Target, a DUF465 domain-containing protein: MFPEFRDLITELKQSDAHFTRLFDKHNELDQRIKNMEANIEIATQEEVETLKKEKLHLKDQIYSILKQKSA

Starting antibody Fv, numbered sequentially along each chain: VH: QVQLQQPGAELVKPGASVKMSCKASGYISKTADFTWVKQRPGQGLEWIGDITLANGETNYNEKFKSKATLTVDTSSSTAYMQLRSLTSEDSAVYYCAREAFGRTTYTGGMGYWGQGTSVTVSS VL: DIVLTQSPVSLAVSLGQRATISCRASESEDEDVVVEMYWYQQKPGQAPKLLIYRASNLASGIPARFSGSGSRTDFTLTIHPVEADDVATYYCQQDYGGIYTFGGGTKLEIK

Folding the sequences together gives this model.
């Protein structure tokens, strides 16, 4: 995720609790969606689509912080 | 179904400390945060801070950093808030809340609320 | 210094009519920060209840007569039609980069 910010991401994950929480929540949603699409975990198509929208929103919040901190 | 249990009332003396609990039942994501909110009688809501269940990382409102300490017991899914050096301005209802982060849901915000602990600081 | 201004402080609305509650965030110098808005209902003696998450999304179990709109600094909660069960105080709440701020509240009454 965001390879252009690799070094900044590493720094923020060690120094910014808010950033780390967003990152961890994004990763938890990502793993659950993968499990649901692979039929490892049961979910309706509507539930999967809703979680995908929430994951994208977390990604947007992460990007906003990266852009703010890189300016 | 997620439920948050809080003790109903605490009567304490000025200058003392009080520690209150918020016990969650039902499914809880390990990345979930517990949020604490203050409401004085007849007044609005005020954010105190939040704490992550899995690792105890905290985020405080600067106004409350010297007043409140947030902790968790991950094994019992219980969050705690300690208020120190109590004054009459600390007399309030204190809510714990949690985002709706279930197995197949995530909404953000404070989707689940305890019924609050009423703290009365009396001389 | 995020200030969240909620208006009106109180309103009285006839049954079946529309209630409109406004929430305005102070502008931030950093336009890159994502700002999220939430709406809560609180009835006397009860904990708050989430109505709307991220400006316009209806929370689970909330009637469709509640709706939210707005973006950036100006947000609105609409209740239409107003029912007797809606007598409560309504709060907006902003998430600005992990810092939470509540509006001052709007008391809704039936006239």
């Amino acid at each position: 995720m965001f390879p252009e910010f690799r070094d900044l991401i590493t720094e923020l994950k060690q120094s910014d609790a808010h950033f780390t929480r967003l990152f961890d929540k994004h990763n938890e949603l990502d793993q659950r969606i993968k499990n649901m699409e692979a039929n490892i975990e049961i979910a309706t198509q509507e539930e999967v689509e809703t979680l995908k929208k929430e994951k994208l929103h977390l990604k947007d919040q992460i990007y906003s912080i990266l852009k703010q901190k890189s300016a | 179904q997620v439920q948050l249990q809080q003790p109903g009332a605490e009567l304490v003396k000025p200058g003392a400390s009080v520690k209150m609990s918020c016990k969650a039942s039902g499914y809880i994501s390990k990345t979930a945060d517990f949020t604490w909110v203050k409401q004085r009688p007849g007044q609005g809501l005020e954010w105190i801070g939040d704490i992550t269940l899995a690792n105890g990382e905290t985020n405080y409102n600067e106004k409350f950093k010297s007043k409140a300490t947030l902790t968790v017991d991950t094994s019992s899914s219980t969050a705690y808030m300690q208020l120190r050096s109590l004054t009459s301005e600390d007399s309030a209802v204190y809510y714990c809340a949690r985002e709706a982060f279930g197995r197949t849901t995530y909404t953000g915000g404070m989707g689940y609320w305890g019924q609050g602990t009423s703290v009365t600081v009396s001389s | 210094d995020i200030v969240l201004t909620q208006s009106p402080v109180s309103l009285a609305v006839s049954l079946g009519q529309r209630a409109t509650i406004s929430c305005r965030a102070s502008e931030s110098e950093d336009e890159d920060v994502v700002v999220e808005m939430y709406w809560y209902q609180q009835k006397p003696g009860q904990a708050p209840k989430l109505l709307i998450y991220r400006a316009s999304n209806l929370a689970s179990g909330i009637p469709a007569r509640f709706s939210g709109s707005g973006s950036r600094t100006d947000f609105t909660l609409t209740i239409h039609p107003v029912e007797a069960d809606d007598v409560a105080t309504y709060y907006c709440q902003q998430d600005y980069g992990g810092i939470y701020t509540f509006g001052g509240g709007t008391k809704l009454e039936i006239k």

All structures and binding outcomes here were computed, with no experimental measurements behind them.

## Design 1: CDR-L1 and framework

The predicted effect of light-chain Glu36→Phe + Tyr53→Phe on binding, judged against the starting design, was neutral. Glu36 had hydrogen-bonded to target His57 and rested against it, whereas Phe36 lay against target Gln61, so one contact may have offset the other. Framework position 53 only grazed target Glu54, with or without its hydroxyl. Neither mutation was kept.

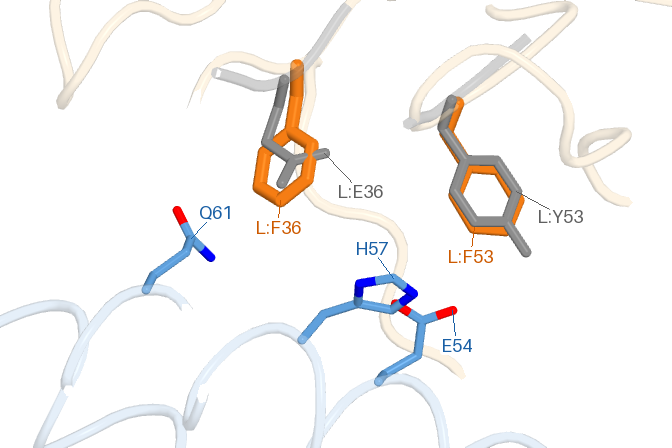
Light-chain Glu36→Phe + Tyr53→Phe, with old side chains in gray, new ones in orange, and target Glu54, His57 and Gln61 in blue. Dashes in these pictures mark polar contacts in a single prediction; some don't hold up in repeat predictions, and the text doesn't count them.

## Design 2: CDR-H3

Following heavy-chain Gly102→Leu + Arg103→Pro, the target was expected to be bound less well than by the starting design. Pro103 retained a backbone hydrogen bond to target Arg32 but lost the arginine's salt bridge and packing with target Glu41, and its hydrogen bond to the backbone of target Ile42. Leu102, like glycine, hardly reached Arg32. The lost contacts were a likely cause, although the mutations were not separated. Both were dropped.

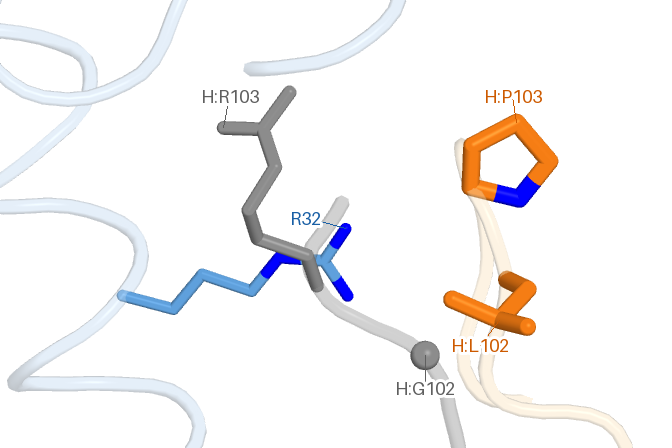
Heavy-chain Gly102→Leu + Arg103→Pro near target Arg32, with the old binder overlaid on the new pose.

## Design 3: CDR-H3 and CDR-L1

For heavy-chain Gly102→Thr + light-chain Asp30→Thr, the predicted affinity improved. Heavy-chain Thr102 made a backbone hydrogen bond to target Arg32, which glycine had only brushed. Light-chain Thr30 gave up the aspartate's hydrogen bond and packing with target Gln68. Threonine is less flexible than glycine and may have steadied CDR-H3, but neither mutation could be credited alone. This became the best design so far.

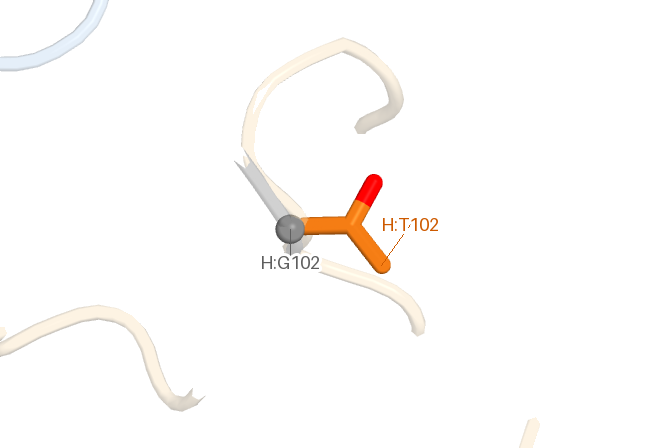
Heavy-chain Gly102→Thr, with no target residue near enough to be drawn.

## Design 4: CDR-H3

Modelling placed heavy-chain Tyr106→His far below the best design so far. The tyrosine had nestled against target Lys25, Leu29, Glu54 and Leu58, all on helices. The variant could not be positioned reliably, so its contacts were unknown. A smaller, more polar ring probably suited the leucines and the aliphatic stems of their charged neighbours poorly. Tyr106 stayed.

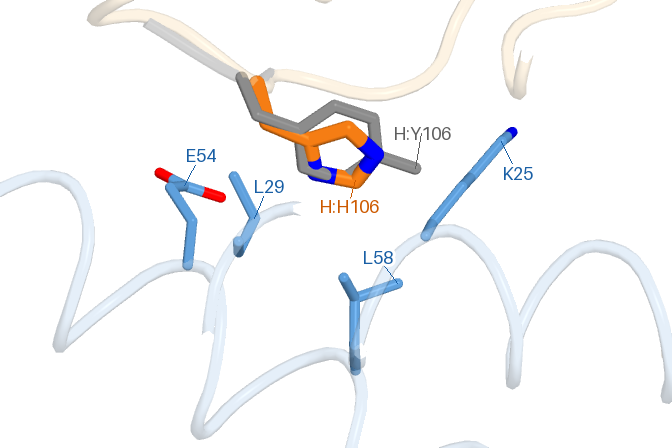
Heavy-chain Tyr106→His with target Lys25, Leu29, Glu54 and Leu58.

## Design 5: CDR-H3 and CDR-L1

Relative to the best design so far, heavy-chain Gly108→Pro + light-chain Thr30→Asp was predicted to bind about the same. Pro108 leaned on target Glu54, where glycine had made no consistent contact, and Asp30 recovered its hydrogen bond and packing with target Gln68.

Elsewhere, heavy-chain Thr104 gained contact with target Met36 and a hydrogen bond to target Glu47. However, heavy-chain Arg103 lost its bond to target Ile42, and heavy-chain Tyr106 came off target Leu58. Gains and losses seemed to cancel, and the pair was not retained.

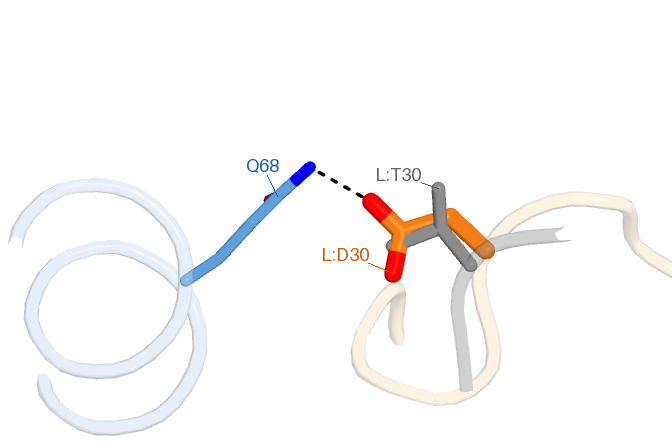
Light-chain Thr30→Asp beside target Gln68.

## Design 6: CDR-H1

The computed effect of heavy-chain Ser29→Arg was a reduction in binding from the best design so far. The serine's hydrogen bond to target Glu28 became a salt bridge, but the new positive charge sat close to target Arg32, which also lost its hydrogen bond with heavy-chain Tyr27. Repulsion plausibly outweighed the new ion pair. Ser29 stayed.

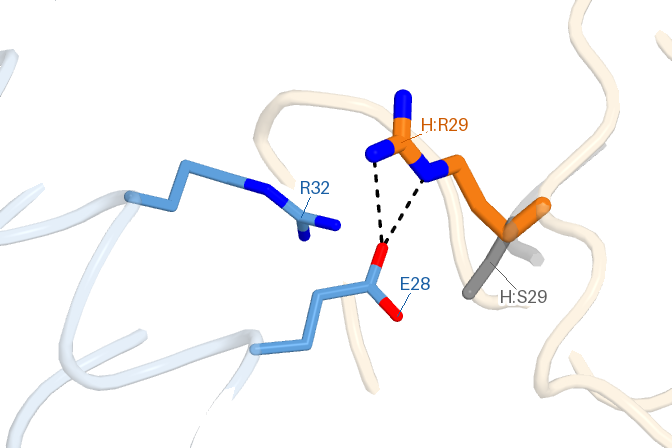
Heavy-chain Ser29→Arg with target Glu28 and Arg32.

## Design 7: CDR-H1 and CDR-L1

After heavy-chain Ser29→Arg + light-chain Asp32→Asn, the target was predicted to be held more weakly than by the best design so far. Arg29 again formed a salt bridge with target Glu28 while approaching target Arg32, and both it and heavy-chain Thr31 now pressed against Glu28. Light-chain Asn32 preserved the backbone hydrogen bond to target Ser64. Given design 6, the arginine was the likelier liability. Neither mutation was adopted.

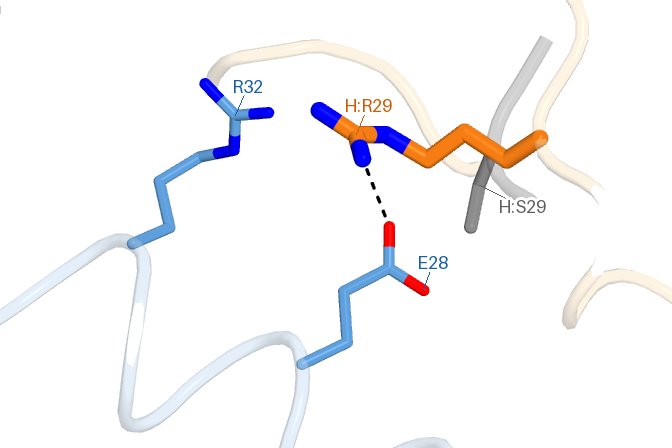
Heavy-chain Ser29→Arg beside target Glu28 and Arg32.

## Design 8: CDR-H2

For the heavy-chain Glu57→Asp variant, modelled affinity held steady against the best design so far. Both residues hydrogen-bonded to target Arg21 through their backbone, which probably explained why shortening the acidic side chain mattered little. The mutation was not carried forward.

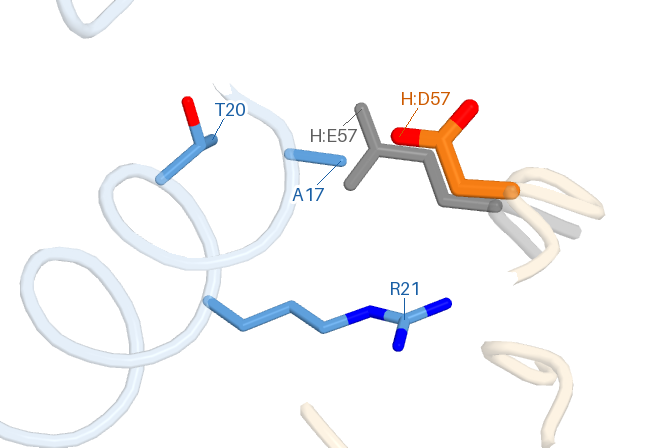
Heavy-chain Glu57→Asp with target Ala17, Thr20 and Arg21.

## Design 9: CDR-H2 and CDR-L2

The prediction put heavy-chain Thr58→Ser + light-chain Arg54→Thr level with the best design so far. Heavy-chain position 58 remained peripheral, skimming target Arg21 and now Ala17 too. Light-chain Thr54 lost the arginine's salt bridge to target Glu54 and its packing against target His57, barely reaching either. The contacts did not explain why this loss had no apparent cost. Both mutations were set aside.

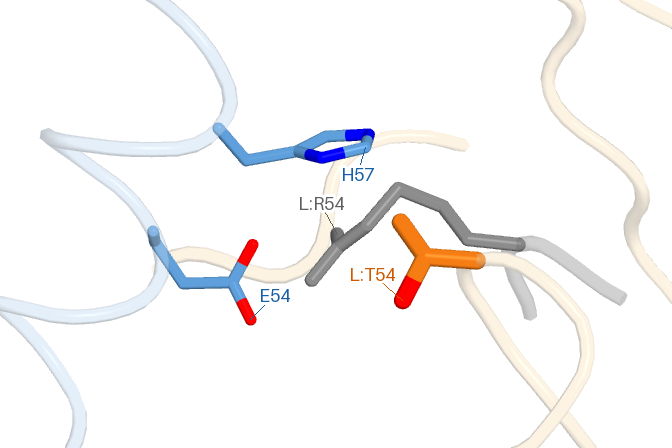
Light-chain Arg54→Thr with target Glu54 and His57.

## Design 10: CDR-H2

Compared with the best design so far, heavy-chain Glu57→Met was expected to bind better. Methionine kept the backbone hydrogen bond to target Arg21 and added packing against target Ala17 and Thr20. Their methyl groups probably offered a better surface for a nonpolar side chain than for either acid. Heavy-chain Asp50 also gained a backbone hydrogen bond to target Arg21, while heavy-chain Arg103 lost one to target Arg32. Met57 was carried forward.

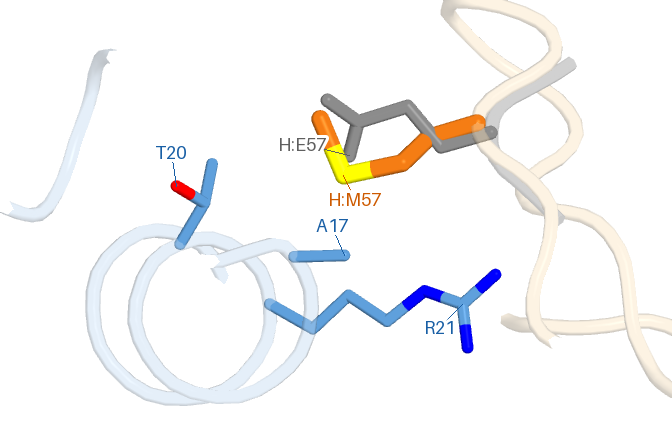
Heavy-chain Glu57→Met with target Ala17, Thr20 and Arg21.

## Design 11: CDR-H3

Judged against the best design so far, the effect of heavy-chain Gly108→Arg was a large reduction in predicted binding. Glycine had no lasting contact with the target, and the variant gave no dependable bound structure, so contacts offered no explanation. Bulk or positive charge may have been hard to accommodate here. Gly108 stayed.

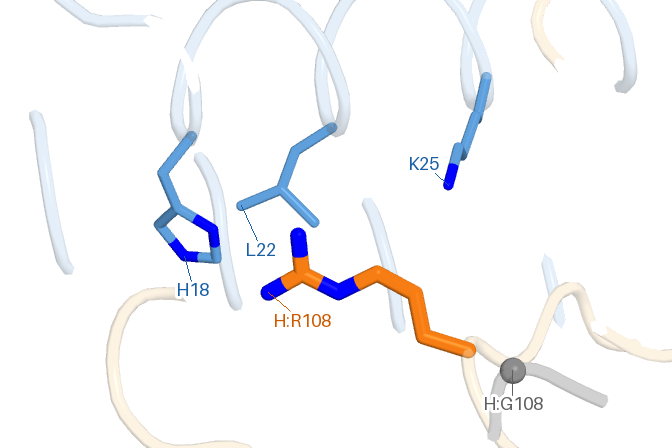
Heavy-chain Gly108→Arg overlaid on the earlier design's pose, with target His18, Leu22 and Lys25.

## Design 12: CDR-H2

Following heavy-chain Met57→Leu + Asn59→Leu, the target was predicted to be bound more tightly than by the best design so far. Leu57 maintained the methionine's contacts with target Ala17, Thr20 and Arg21. Asn59 had only grazed Arg21, whereas Leu59 settled against target Ala17, His18 and Arg21. Broader nonpolar coverage of this helix was a plausible reason, though neither leucine was tested alone. Both were kept.

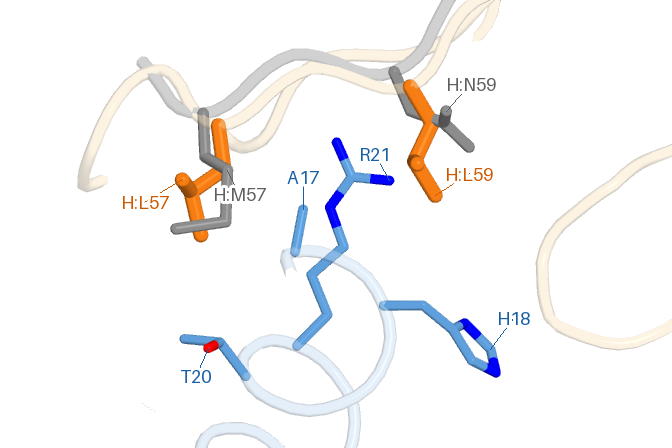
Heavy-chain Met57→Leu + Asn59→Leu with target Ala17, His18, Thr20 and Arg21.

## Design 13: CDR-H1 and CDR-H3

For heavy-chain Thr31→Gln + Gly108→Arg, computed affinity declined sharply from the best design so far. Thr31 had rested on target Asp24 and hydrogen-bonded to target Glu28, but the new complex was too uncertain to show what replaced those contacts. Arg108 alone had already produced a similar drop, so the glutamine could not be judged. The pair was discarded.

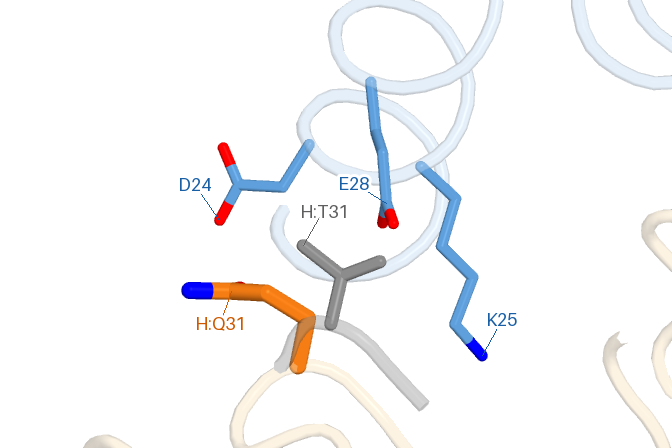
Heavy-chain Thr31→Gln with target Asp24, Lys25 and Glu28.

## Design 14: CDR-H3

Modelling placed heavy-chain Thr105→Tyr + Gly108→Arg below the best design so far. Tyr105 lay against target Thr50, where threonine had merely brushed target Leu51. New hydrogen bonds linked the heavy-chain Thr31 backbone to target Glu28, and light-chain Glu36 to target Gln61. Arg108, however, sat near target Lys25, suggesting repulsion between positive charges. The tyrosine may have softened that penalty, but it was never tried alone. Neither mutation was kept.

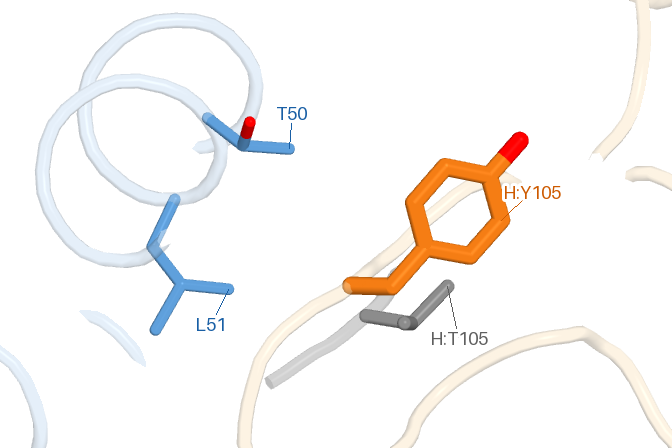
Heavy-chain Thr105→Tyr with target Thr50 and Leu51.

## Design 15: CDR-H3

Relative to the best design so far, heavy-chain Gly108→Arg alone was predicted to bind far worse. As in design 11, replacing a glycine that made no steady contact left no trustworthy placement on the target. The CDR-H2 leucines evidently did not compensate, and the comparison with design 14 supported a partial rescue by heavy-chain Tyr105. Gly108 was retained.

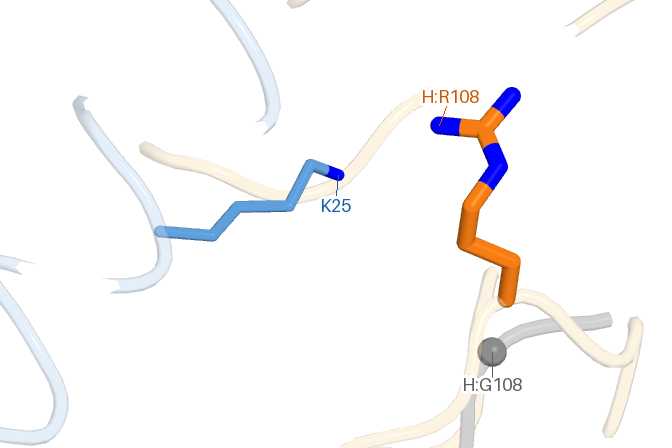
Heavy-chain Gly108→Arg overlaid on the earlier design's pose, with target Lys25.

## Design 16: CDR-H1

The predicted effect of heavy-chain Ser29→Phe, against the best design so far, was a large loss of binding. The ring covered target Glu28 and Arg32 but could not replace the serine's hydrogen bond to Glu28. Heavy-chain Tyr27 gained packing with Arg32, and heavy-chain Thr31 gained packing and a backbone hydrogen bond with Glu28. Meanwhile, heavy-chain Phe101 came away from Glu28, and heavy-chain Thr102 lost its backbone bond to Arg32. Together with the arginine variants, this suggested that the site suited a small polar residue. Ser29 stayed.

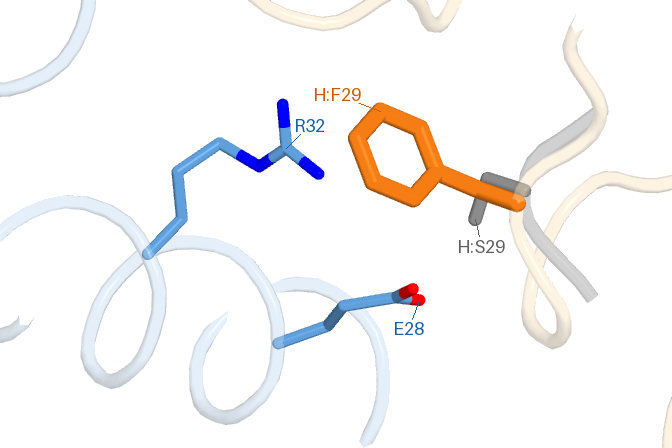
Heavy-chain Ser29→Phe with target Glu28 and Arg32.

## Final design

Design 12 was the best overall, carrying heavy-chain Glu57→Leu + Asn59→Leu + Gly102→Thr and light-chain Asp30→Thr. It was predicted to bind far better than the starting design, with moderate confidence in the modelled interface.

Final sequence: VH: QVQLQQPGAELVKPGASVKMSCKASGYISKTADFTWVKQRPGQGLEWIGDITLANGLTLYNEKFKSKATLTVDTSSSTAYMQLRSLTSEDSAVYYCAREAFTRTTYTGGMGYWGQGTSVTVSS VL: DIVLTQSPVSLAVSLGQRATISCRASESETEDVVVEMYWYQQKPGQAPKLLIYRASNLASGIPARFSGSGSRTDFTLTIHPVEADDVATYYCQQDYGGIYTFGGGTKLEIK

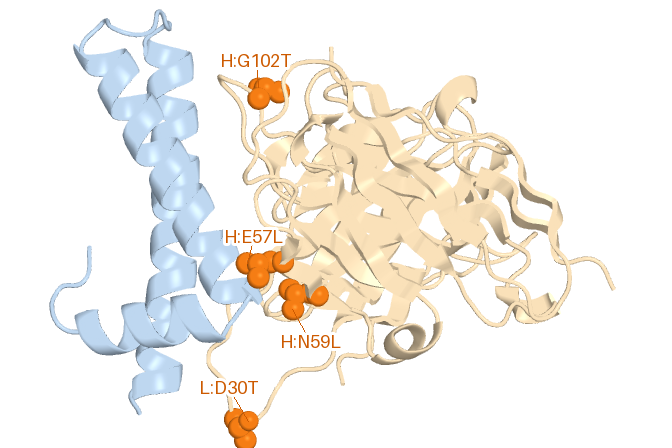
The final complex, with the target in pale blue, the binder in pale orange, and side chains that differ from the start as orange spheres.

## What the predictions favored

The heavy chain carried most of the modelled interface. The predictions favored nonpolar side chains at heavy-chain 57 and 59, against target Ala17, His18, Thr20 and Arg21, and tyrosine at heavy-chain 106, against target Leu29 and Leu58. They also favored a small hydrogen-bond donor at heavy-chain 29, facing target Glu28. Heavy-chain Thr102 and Arg103, which engaged target Arg32, Glu41 and Ile42, were supported only by paired mutations.

Heavy-chain Asp33, Asp50 and Glu99 supplied negative charge for target Arg21 and Lys25, and heavy-chain Phe101 added aromatic packing, though none was varied. Light-chain contacts appeared more tolerant of change.

The predictions disfavored bulky residues at heavy-chain 29, histidine at 106, arginine at 108, and leucine at 102 combined with proline at 103. Added positive charge beside target Lys25 or Arg32 accompanied weaker predicted binding, even when the design gained other contacts.